Researcher: The target is energy transducer TonB from Ferrimonas balearica: MKRTVGGALLGLVIGLSGCQSSEPVYSGEIRPVGYMESAQLWQAKRSERLSAKAKRARQDLMASGGVMFFRYDIDSNGRLQNLQIIRSVPEGLISAEQFQAAQLVAERYQPTSGNEARVPVHVRGRQVHVAGGGVWLPPDEWSDEAVIAHWRSEFQ

The starting minibinder is: MEKESEITIKIEKNENGIDITVSLKDDQGVLLVDQIFDDDDSEDVIILRLLQAIEKALRVFLRRRR

Structure prediction before any mutation:
Amino acid sequence: MKRTVGGALLGLVIGLSGCQSSEPVYSGEIRPVGYMESAQLWQAKRSERLSAKAKRARQDLMASGGVMFFRYDIDSNGRLQNLQIIRSVPEGLISAEQFQAAQLVAERYQPTSGNEARVPVHVRGRQVHVAGGGVWLPPDEWSDEAVIAHWRSEFQ
Amino acid sequence: MEKESEITIKIEKNENGIDITVSLKDDQGVLLVDQIFDDDDSEDVIILRLLQAIEKALRVFLRRRR
Repeated sequence: MKRTVGGALLGLVIGLSGCQSSEPVYSGEIRPVGYMESAQLWQAKRSERLSAKAKRARQDLMASGGVMFFRYDIDSNGRLQNLQIIRSVPEGLISAEQFQAAQLVAERYQPTSGNEARVPVHVRGRQVHVAGGGVWLPPDEWSDEAVIAHWRSEFQ
Repeated sequence: MEKESEITIKIEKNENGIDITVSLKDDQGVLLVDQIFDDDDSEDVIILRLLQAIEKALRVFLRRRR
């Protein structure tokens, strides 16, 4: 909740801008998508700085690498919702607390030209963190097993 | 398969620094190497990290070309 500045003169201008930011909006049926398809509908906004916690979590991932499977929504206002790690290979690669802190996906999105209707999405996220740095984003049509196998053969 | 591979460098200034992303895009998806710098990072550090990111992407590209 944002504080409003108490002014005698034009309170309507101040009051309208601050109150509408927190509630998720799911206009219509949420569409299940992979990570690559999500990028065709919602473009990440770039204004976030990494927190110190996020930098440390990312450094831990970079040290060993591994595969992470996670899920989240982008609601109709372009906001990240319900971010949750599902599993990792190796198991225990990152704690749930570190995962939430790592800022691996953007908090805010704008619709692309192909998504003027602001269709909300449920995203299957798959990120392969490469030891020494880098993230590989596999094609949506690859099975989880193929992603893991590729990580083992090409990036481990 | 005759697929085009693309390596790109995206540089984006934000409120307190710059973000540089080196990417390799091909039929196996996208490899991203992100480098995030504050206004306090020296030019030498930025250049070194950028060259390291380019090297990583290029090595993967060259392995796959064979």

Modeller: All structures and binding effects here are computed estimates, and only experiments could confirm them.

Researcher: What does R49S do? This arginine in the binder's helix has no steady contact with the target.

Modeller: Computed binding holds level, so the starting design remains the reference. Serine makes no lasting contact either, which suggests the position contributes little.

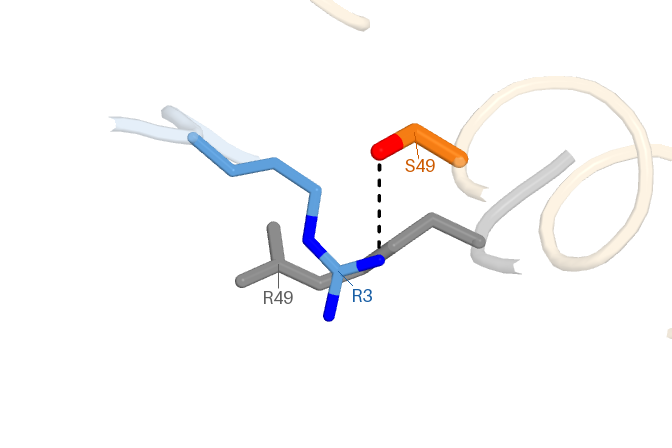
Binder R49S near target R3, with the old side chain gray, the new one orange and the target blue. Dashes in these pictures mark polar contacts in a single prediction; a bond that most other predictions lack is treated as absent in the text.

Researcher: What about N16H, I36R and R64Q? Binder N16 rests against target R49, I36 against target L50, and R64 grazes target H150 and F155.

Modeller: Computed binding hardly moves, and the reference stays. H16 and R36 keep the same partners, Q64 grazes only H150, and binder Q28 loses its hydrogen bond to H150. Arginine's long carbon stem may stand in for isoleucine.

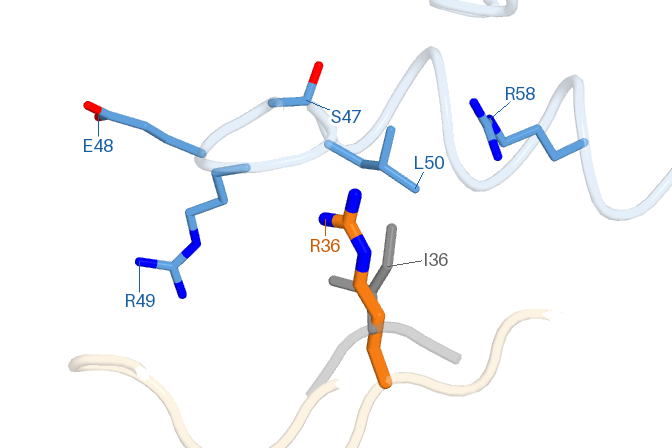
Binder I36R with target S47 through L50 and R58.

Researcher: Take N16D, D27I and L31I. Besides N16's contact, D27 brushes target P139, and L31, in the binder's third strand, lies against target W136.

Modeller: This mutant is dropped, as computed binding goes down sharply. All three keep their partners, and D16 adds a backbone hydrogen bond to target R49. But the binder shifts and, despite new helix contacts, loses the salt bridge from its E12 to target R46 and hydrogen bonds to target H150 and G133. No single substitution can be blamed.

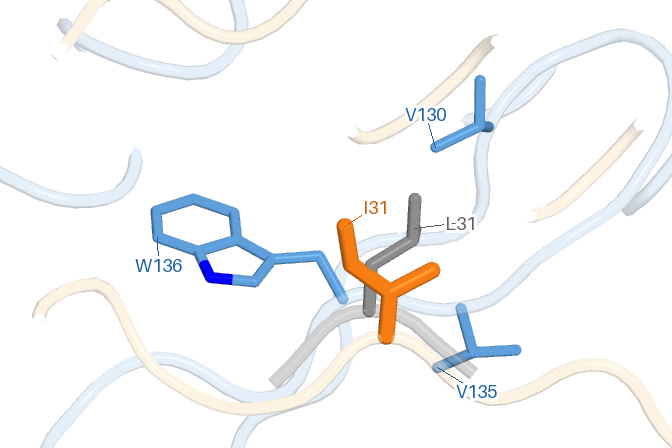
Binder L31I with target V130, V135 and W136.

Researcher: And L31E with R64W, replacing the leucine on target W136 and the arginine near target H150 and F155?

Modeller: Computed binding falls steeply, and no reliable placement of the binder emerges. A charge beside W136 could be costly, but the tryptophan may also be responsible.

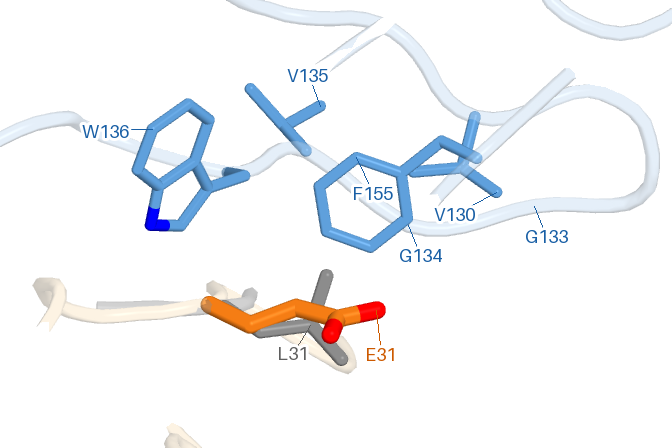
Binder L31E with target V130, G133 through W136 and F155.

Researcher: What does R64W do alone to that light contact with target H150 and F155?

Modeller: It too sends computed binding far down. W64 finds no steady partner, and the links to target R46, H150 and G133 again disappear. A rigid, bulky ring seems ill suited to this end of the helix.

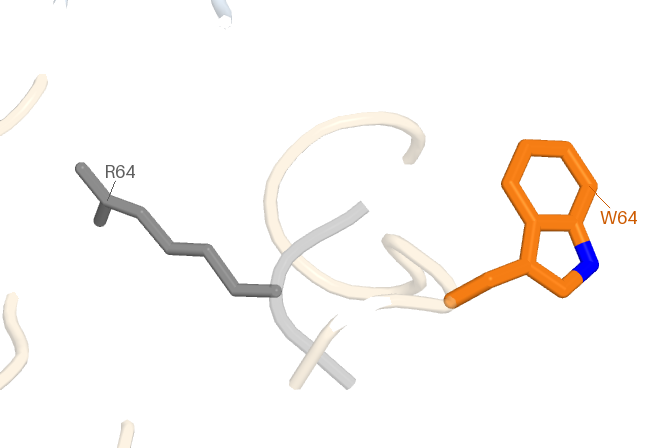
Binder R64W, with the old binder laid onto the new pose and no target residue close enough to draw.

Researcher: Consider D27W and Q28Y in a binder loop. D27 skims target P139. Q28 touches target W142, hydrogen-bonds to H150 and makes a backbone hydrogen bond to W136.

Modeller: Computed binding goes up, making this the reference. Y28 keeps the backbone bond and lies against W142 and H150, while W27 still only skims P139. The binder shifts, and its D39 gains a salt bridge to target R49. Aromatic packing is a plausible cause, though neither substitution is isolated.

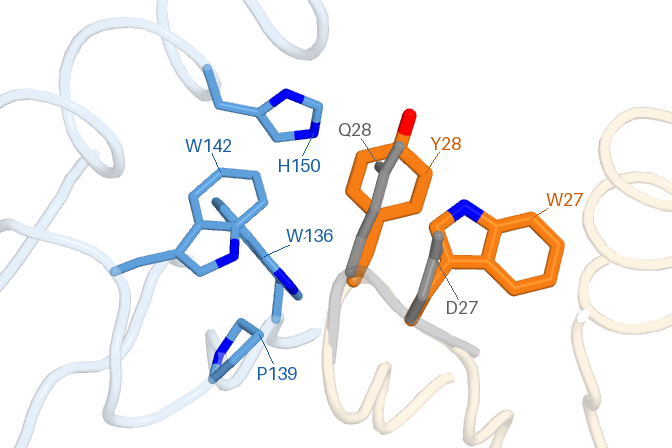
Binder Q28Y and D27W with target W136, P139, W142 and H150.

Researcher: How about N14Y, F37N and D39E? N14 grazes target R46, F37 sits against target L50, and D39 has that salt bridge.

Modeller: There is a large drop in computed binding. Y14 leans on R46 and E39 keeps the bridge, but N37 leaves L50 and merely brushes R46. Losing phenylalanine's hydrophobic contact may outweigh the additions.

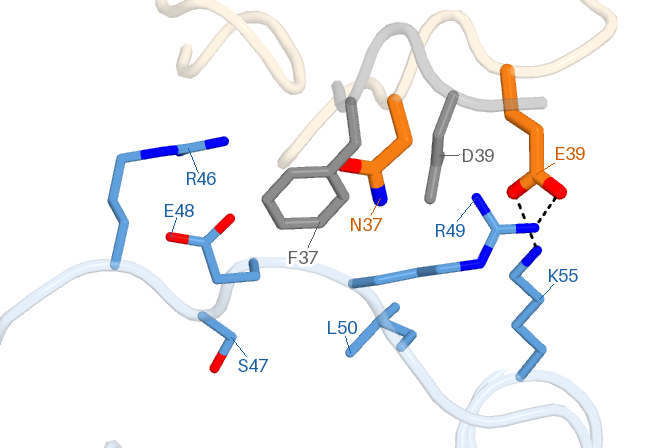
Binder D39E and F37N with target R46 through L50 and K55.

Researcher: And L32F with D39S? L32 touches target L137 and pairs its backbone with V135, while D39 bridges to target R49.

Modeller: Computed binding goes down a long way. The binder docks differently, with F32 against target G134, V135 and W136 but without the backbone bond, and S39 has no lasting partner. Disrupted strand pairing may be the main cost.

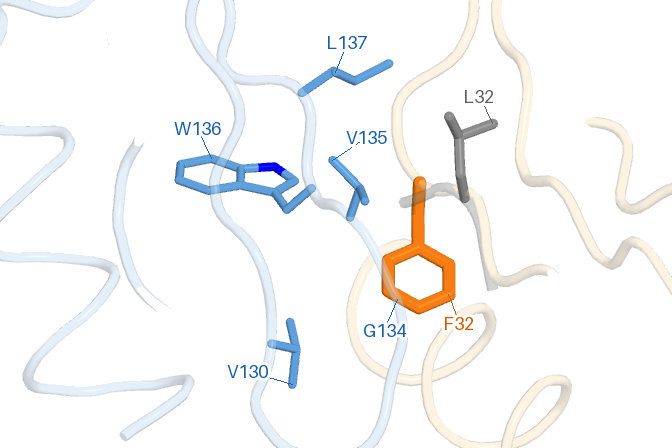
Binder L32F with target V130 and G134 through L137.

Researcher: What of N14Q and L32I, at the residue grazing target R46 and the one meeting target V135 and L137?

Modeller: Down goes computed binding, so the reference stands. Both keep their contacts, including the backbone bond, which leaves the decline unexplained.

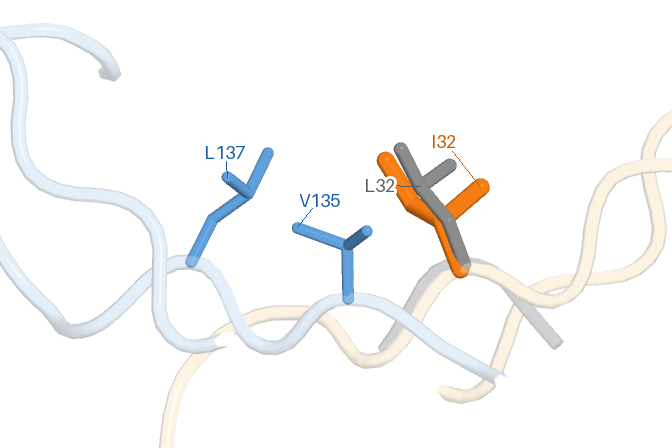
Binder L32I with target V135 and L137.

Researcher: Suppose D19N joins L31I. D19 forms a salt bridge with target R46, and L31 rests on target W136.

Modeller: Computed binding ends up far lower. Neutral N19 loses R46, and the shifted binder loses D39's bridge too, although I31 reaches target F155 as well as W136 and binder R63 pairs with target E154. The missing charge at 19 or the new shape at 31 could each matter.

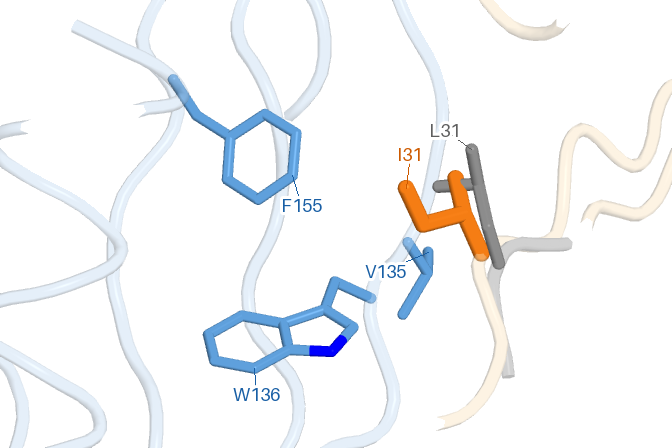
Binder L31I with target V135, W136 and F155.

Researcher: What about L31V and K56S? L31 contacts target W136, and K56, on the helix, now only brushes target G132.

Modeller: The pair lowers computed binding greatly. V31 still meets W136 and S56 skims G132 and G133, but the binder shifts, its Y28 leaves target H150, and D39's bridge breaks. Two shorter side chains may fill this region poorly.

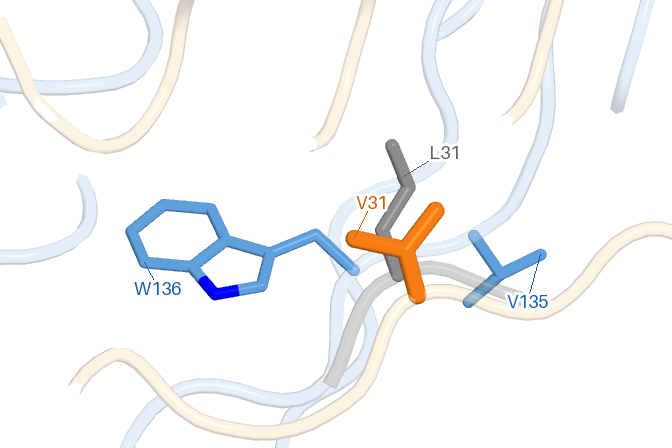
Binder L31V with target V135 and W136.

Researcher: And K56N alone, given lysine's faint contact with target G132?

Modeller: Computed binding goes down heavily. N56 grazes G132 much as lysine does, while binder I36 gains target L50 and D39 loses its bridge. The local contacts don't explain so large a change.

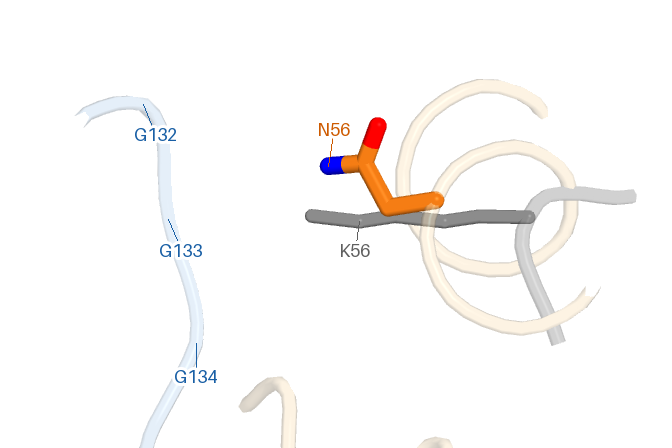
Binder K56N with target G132, G133 and G134.

Researcher: What if that lysine beside target G132 changes through K56F?

Modeller: Computed binding is about the same, and lysine stays in the reference. F56 spreads over target V130, G133 and G134. D39's bridge is lost here too, so that alone hardly explains the asparagine result. Position 56 may need length or bulk more than charge, since glycines leave backbone exposed for a large side chain to cover.

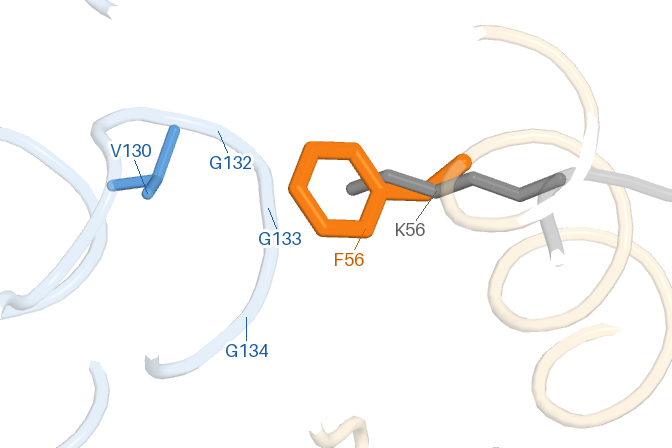
Binder K56F with target V130 and G132 through G134.

Researcher: Take G29V and V30T. G29 lightly touches target W136, L137 and P139. V30 contacts target M36 and L137, pairing backbones with L137.

Modeller: Computed binding plunges, with no trustworthy docking arrangement. Valine may be unable to make glycine's turn, and threonine puts a hydroxyl into a hydrophobic spot, but their effects can't be separated.

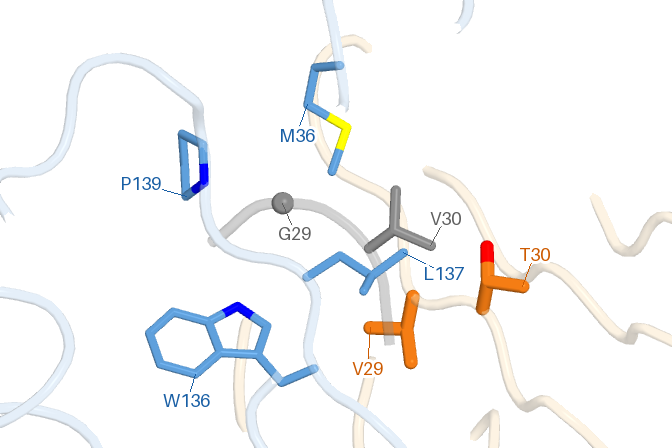
Binder V30T and G29V, laid onto the earlier design's pose, with target M36, W136, L137 and P139.

Researcher: What does N16F do? In the reference, this loop asparagine has a backbone hydrogen bond to target R49.

Modeller: It raises computed binding and is carried forward. F16 keeps that bond and lies along target R46, S47, E48 and R49. The ring probably gains by covering the loop's backbone and the carbon stems of its charged side chains.

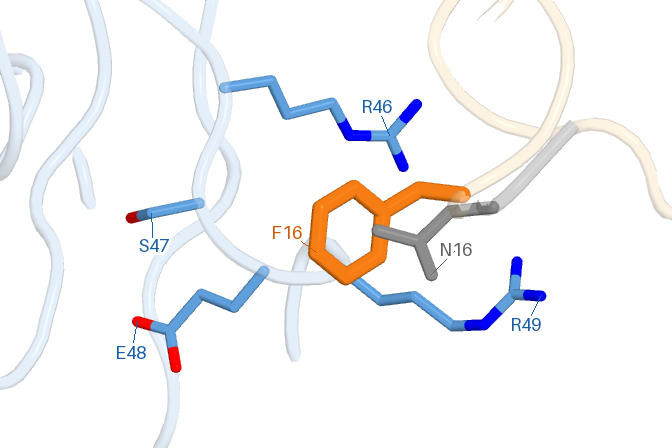
Binder N16F with target R46 through R49.

Researcher: How about V30I, L31F and L32R? V30 meets target M36 and L137, L31 meets W136, and L32 meets V135 and L137.

Modeller: Computed binding goes up, and all three enter the reference. The binder shifts, I30 keeps valine's contacts, and F31 covers target V130, G134, V135 and W136. R32 gives up leucine's packing, yet both backbone bonds to V135 and L137 survive. Binder K56 also settles against target G133. The ring's wider reach is a likely contributor, though credit belongs to the set.

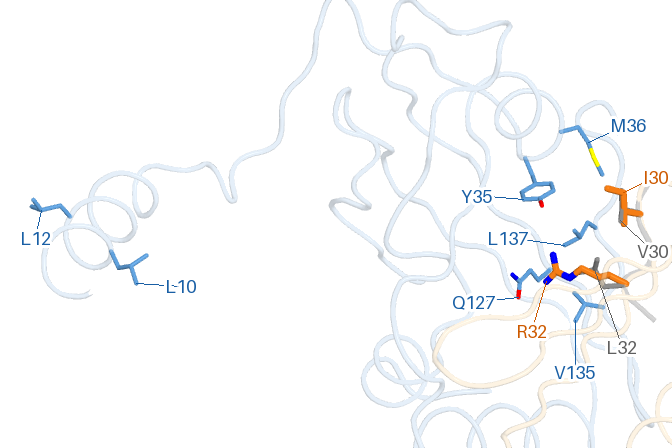
Binder V30I and L32R with target L10, L12, Y35, M36, Q127, V135 and L137.

Researcher: And R64A, where arginine just brushes target W136, H150 and F155?

Modeller: That takes computed binding down, so arginine stays. Alanine has no steady contact, and binder K56 leaves target G133. With glutamine tolerated earlier and tryptophan not, a long, flexible polar side chain seems to suit this position.

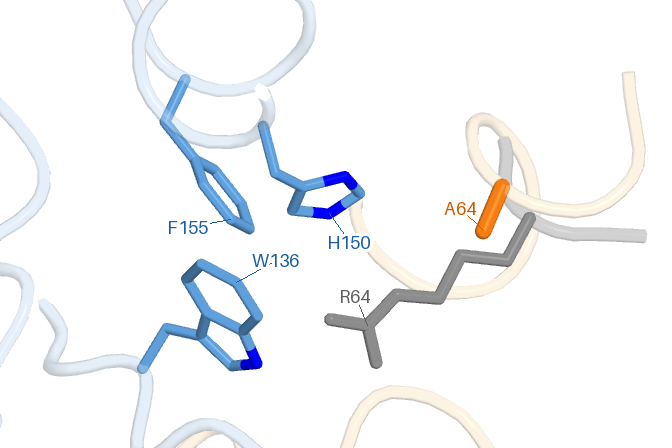
Binder R64A with target W136, H150 and F155.

Researcher: What about N14Y with F31V? N14 skims target R46, and F31 covers target V130 and G134 through W136.

Modeller: Computed binding drops far below the reference. Y14 leans on R46, but V31 only grazes V135 and W136, and binder K56 loses G133. New salt bridges elsewhere don't compensate, which fits a need for bulk at 31.

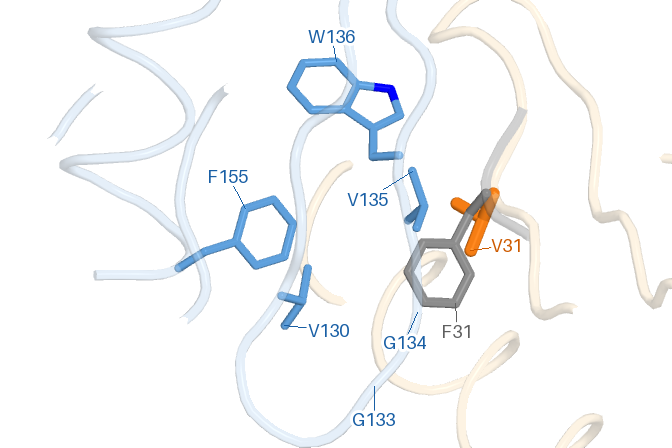
Binder F31V with target V130, G133 through W136 and F155.

Researcher: Consider N14W, I36M and V60D. N14 brushes target R46, I36 brushes target R46, L50 and R58, and V60 rests on target F155.

Modeller: The mutant is set aside, with computed binding much lower. W14 covers target R46 through R49, while binder F16 loses R46 and S47. Binder M36 contacts R46 and L50, and D60 loses F155. The two rings may compete for one loop, and aspartate is a poor partner for phenylalanine.

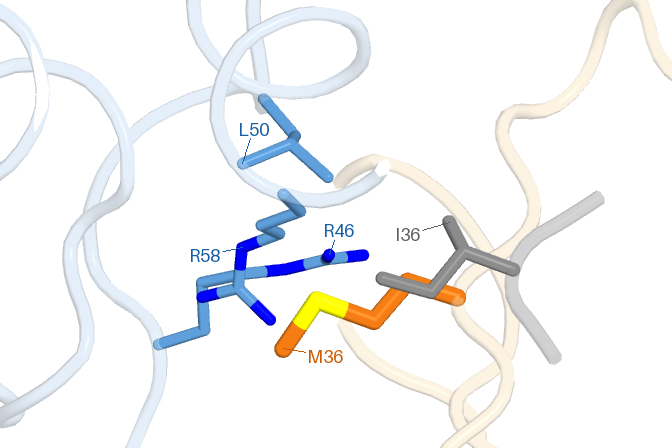
Binder I36M with target R46, L50 and R58.

Researcher: Which design is best overall?

Modeller: The one carrying N16F, D27W, Q28Y, V30I, L31F and L32R, with a confidently modelled interface and computed binding far above the start: MEKESEITIKIEKNEFGIDITVSLKDWYGIFRVDQIFDDDDSEDVIILRLLQAIEKALRVFLRRRR

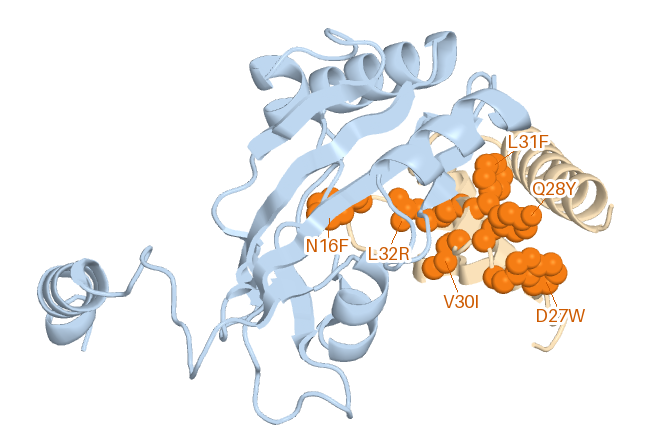
The final complex, with the target pale blue, the binder pale orange and side chains that differ from the start as orange spheres.

Researcher: What does this target want from a binder?

Modeller: The predictions favor a strand whose positions 30 and 32 pair backbones with target L137 and V135. They favor a hydrophobic side chain at 30 for target M36 and L137, and aromatics at 31 for the patch around W136, at 28 for W142 and H150, and at 16 for the R46 to R49 loop. Aspartate at 19 complements target R46. On the helix, they favor something long or bulky at 56, hydrophobic at 60 for target F155, and flexible and polar at 64.

They disfavor asparagine at 56 and tryptophan or alanine at 64. On evidence from combined substitutions only, they also argue against isoleucine, valine or glutamate at 31, bulky rings at 14, replacing G29, and polar residues at 30, 37 or 60.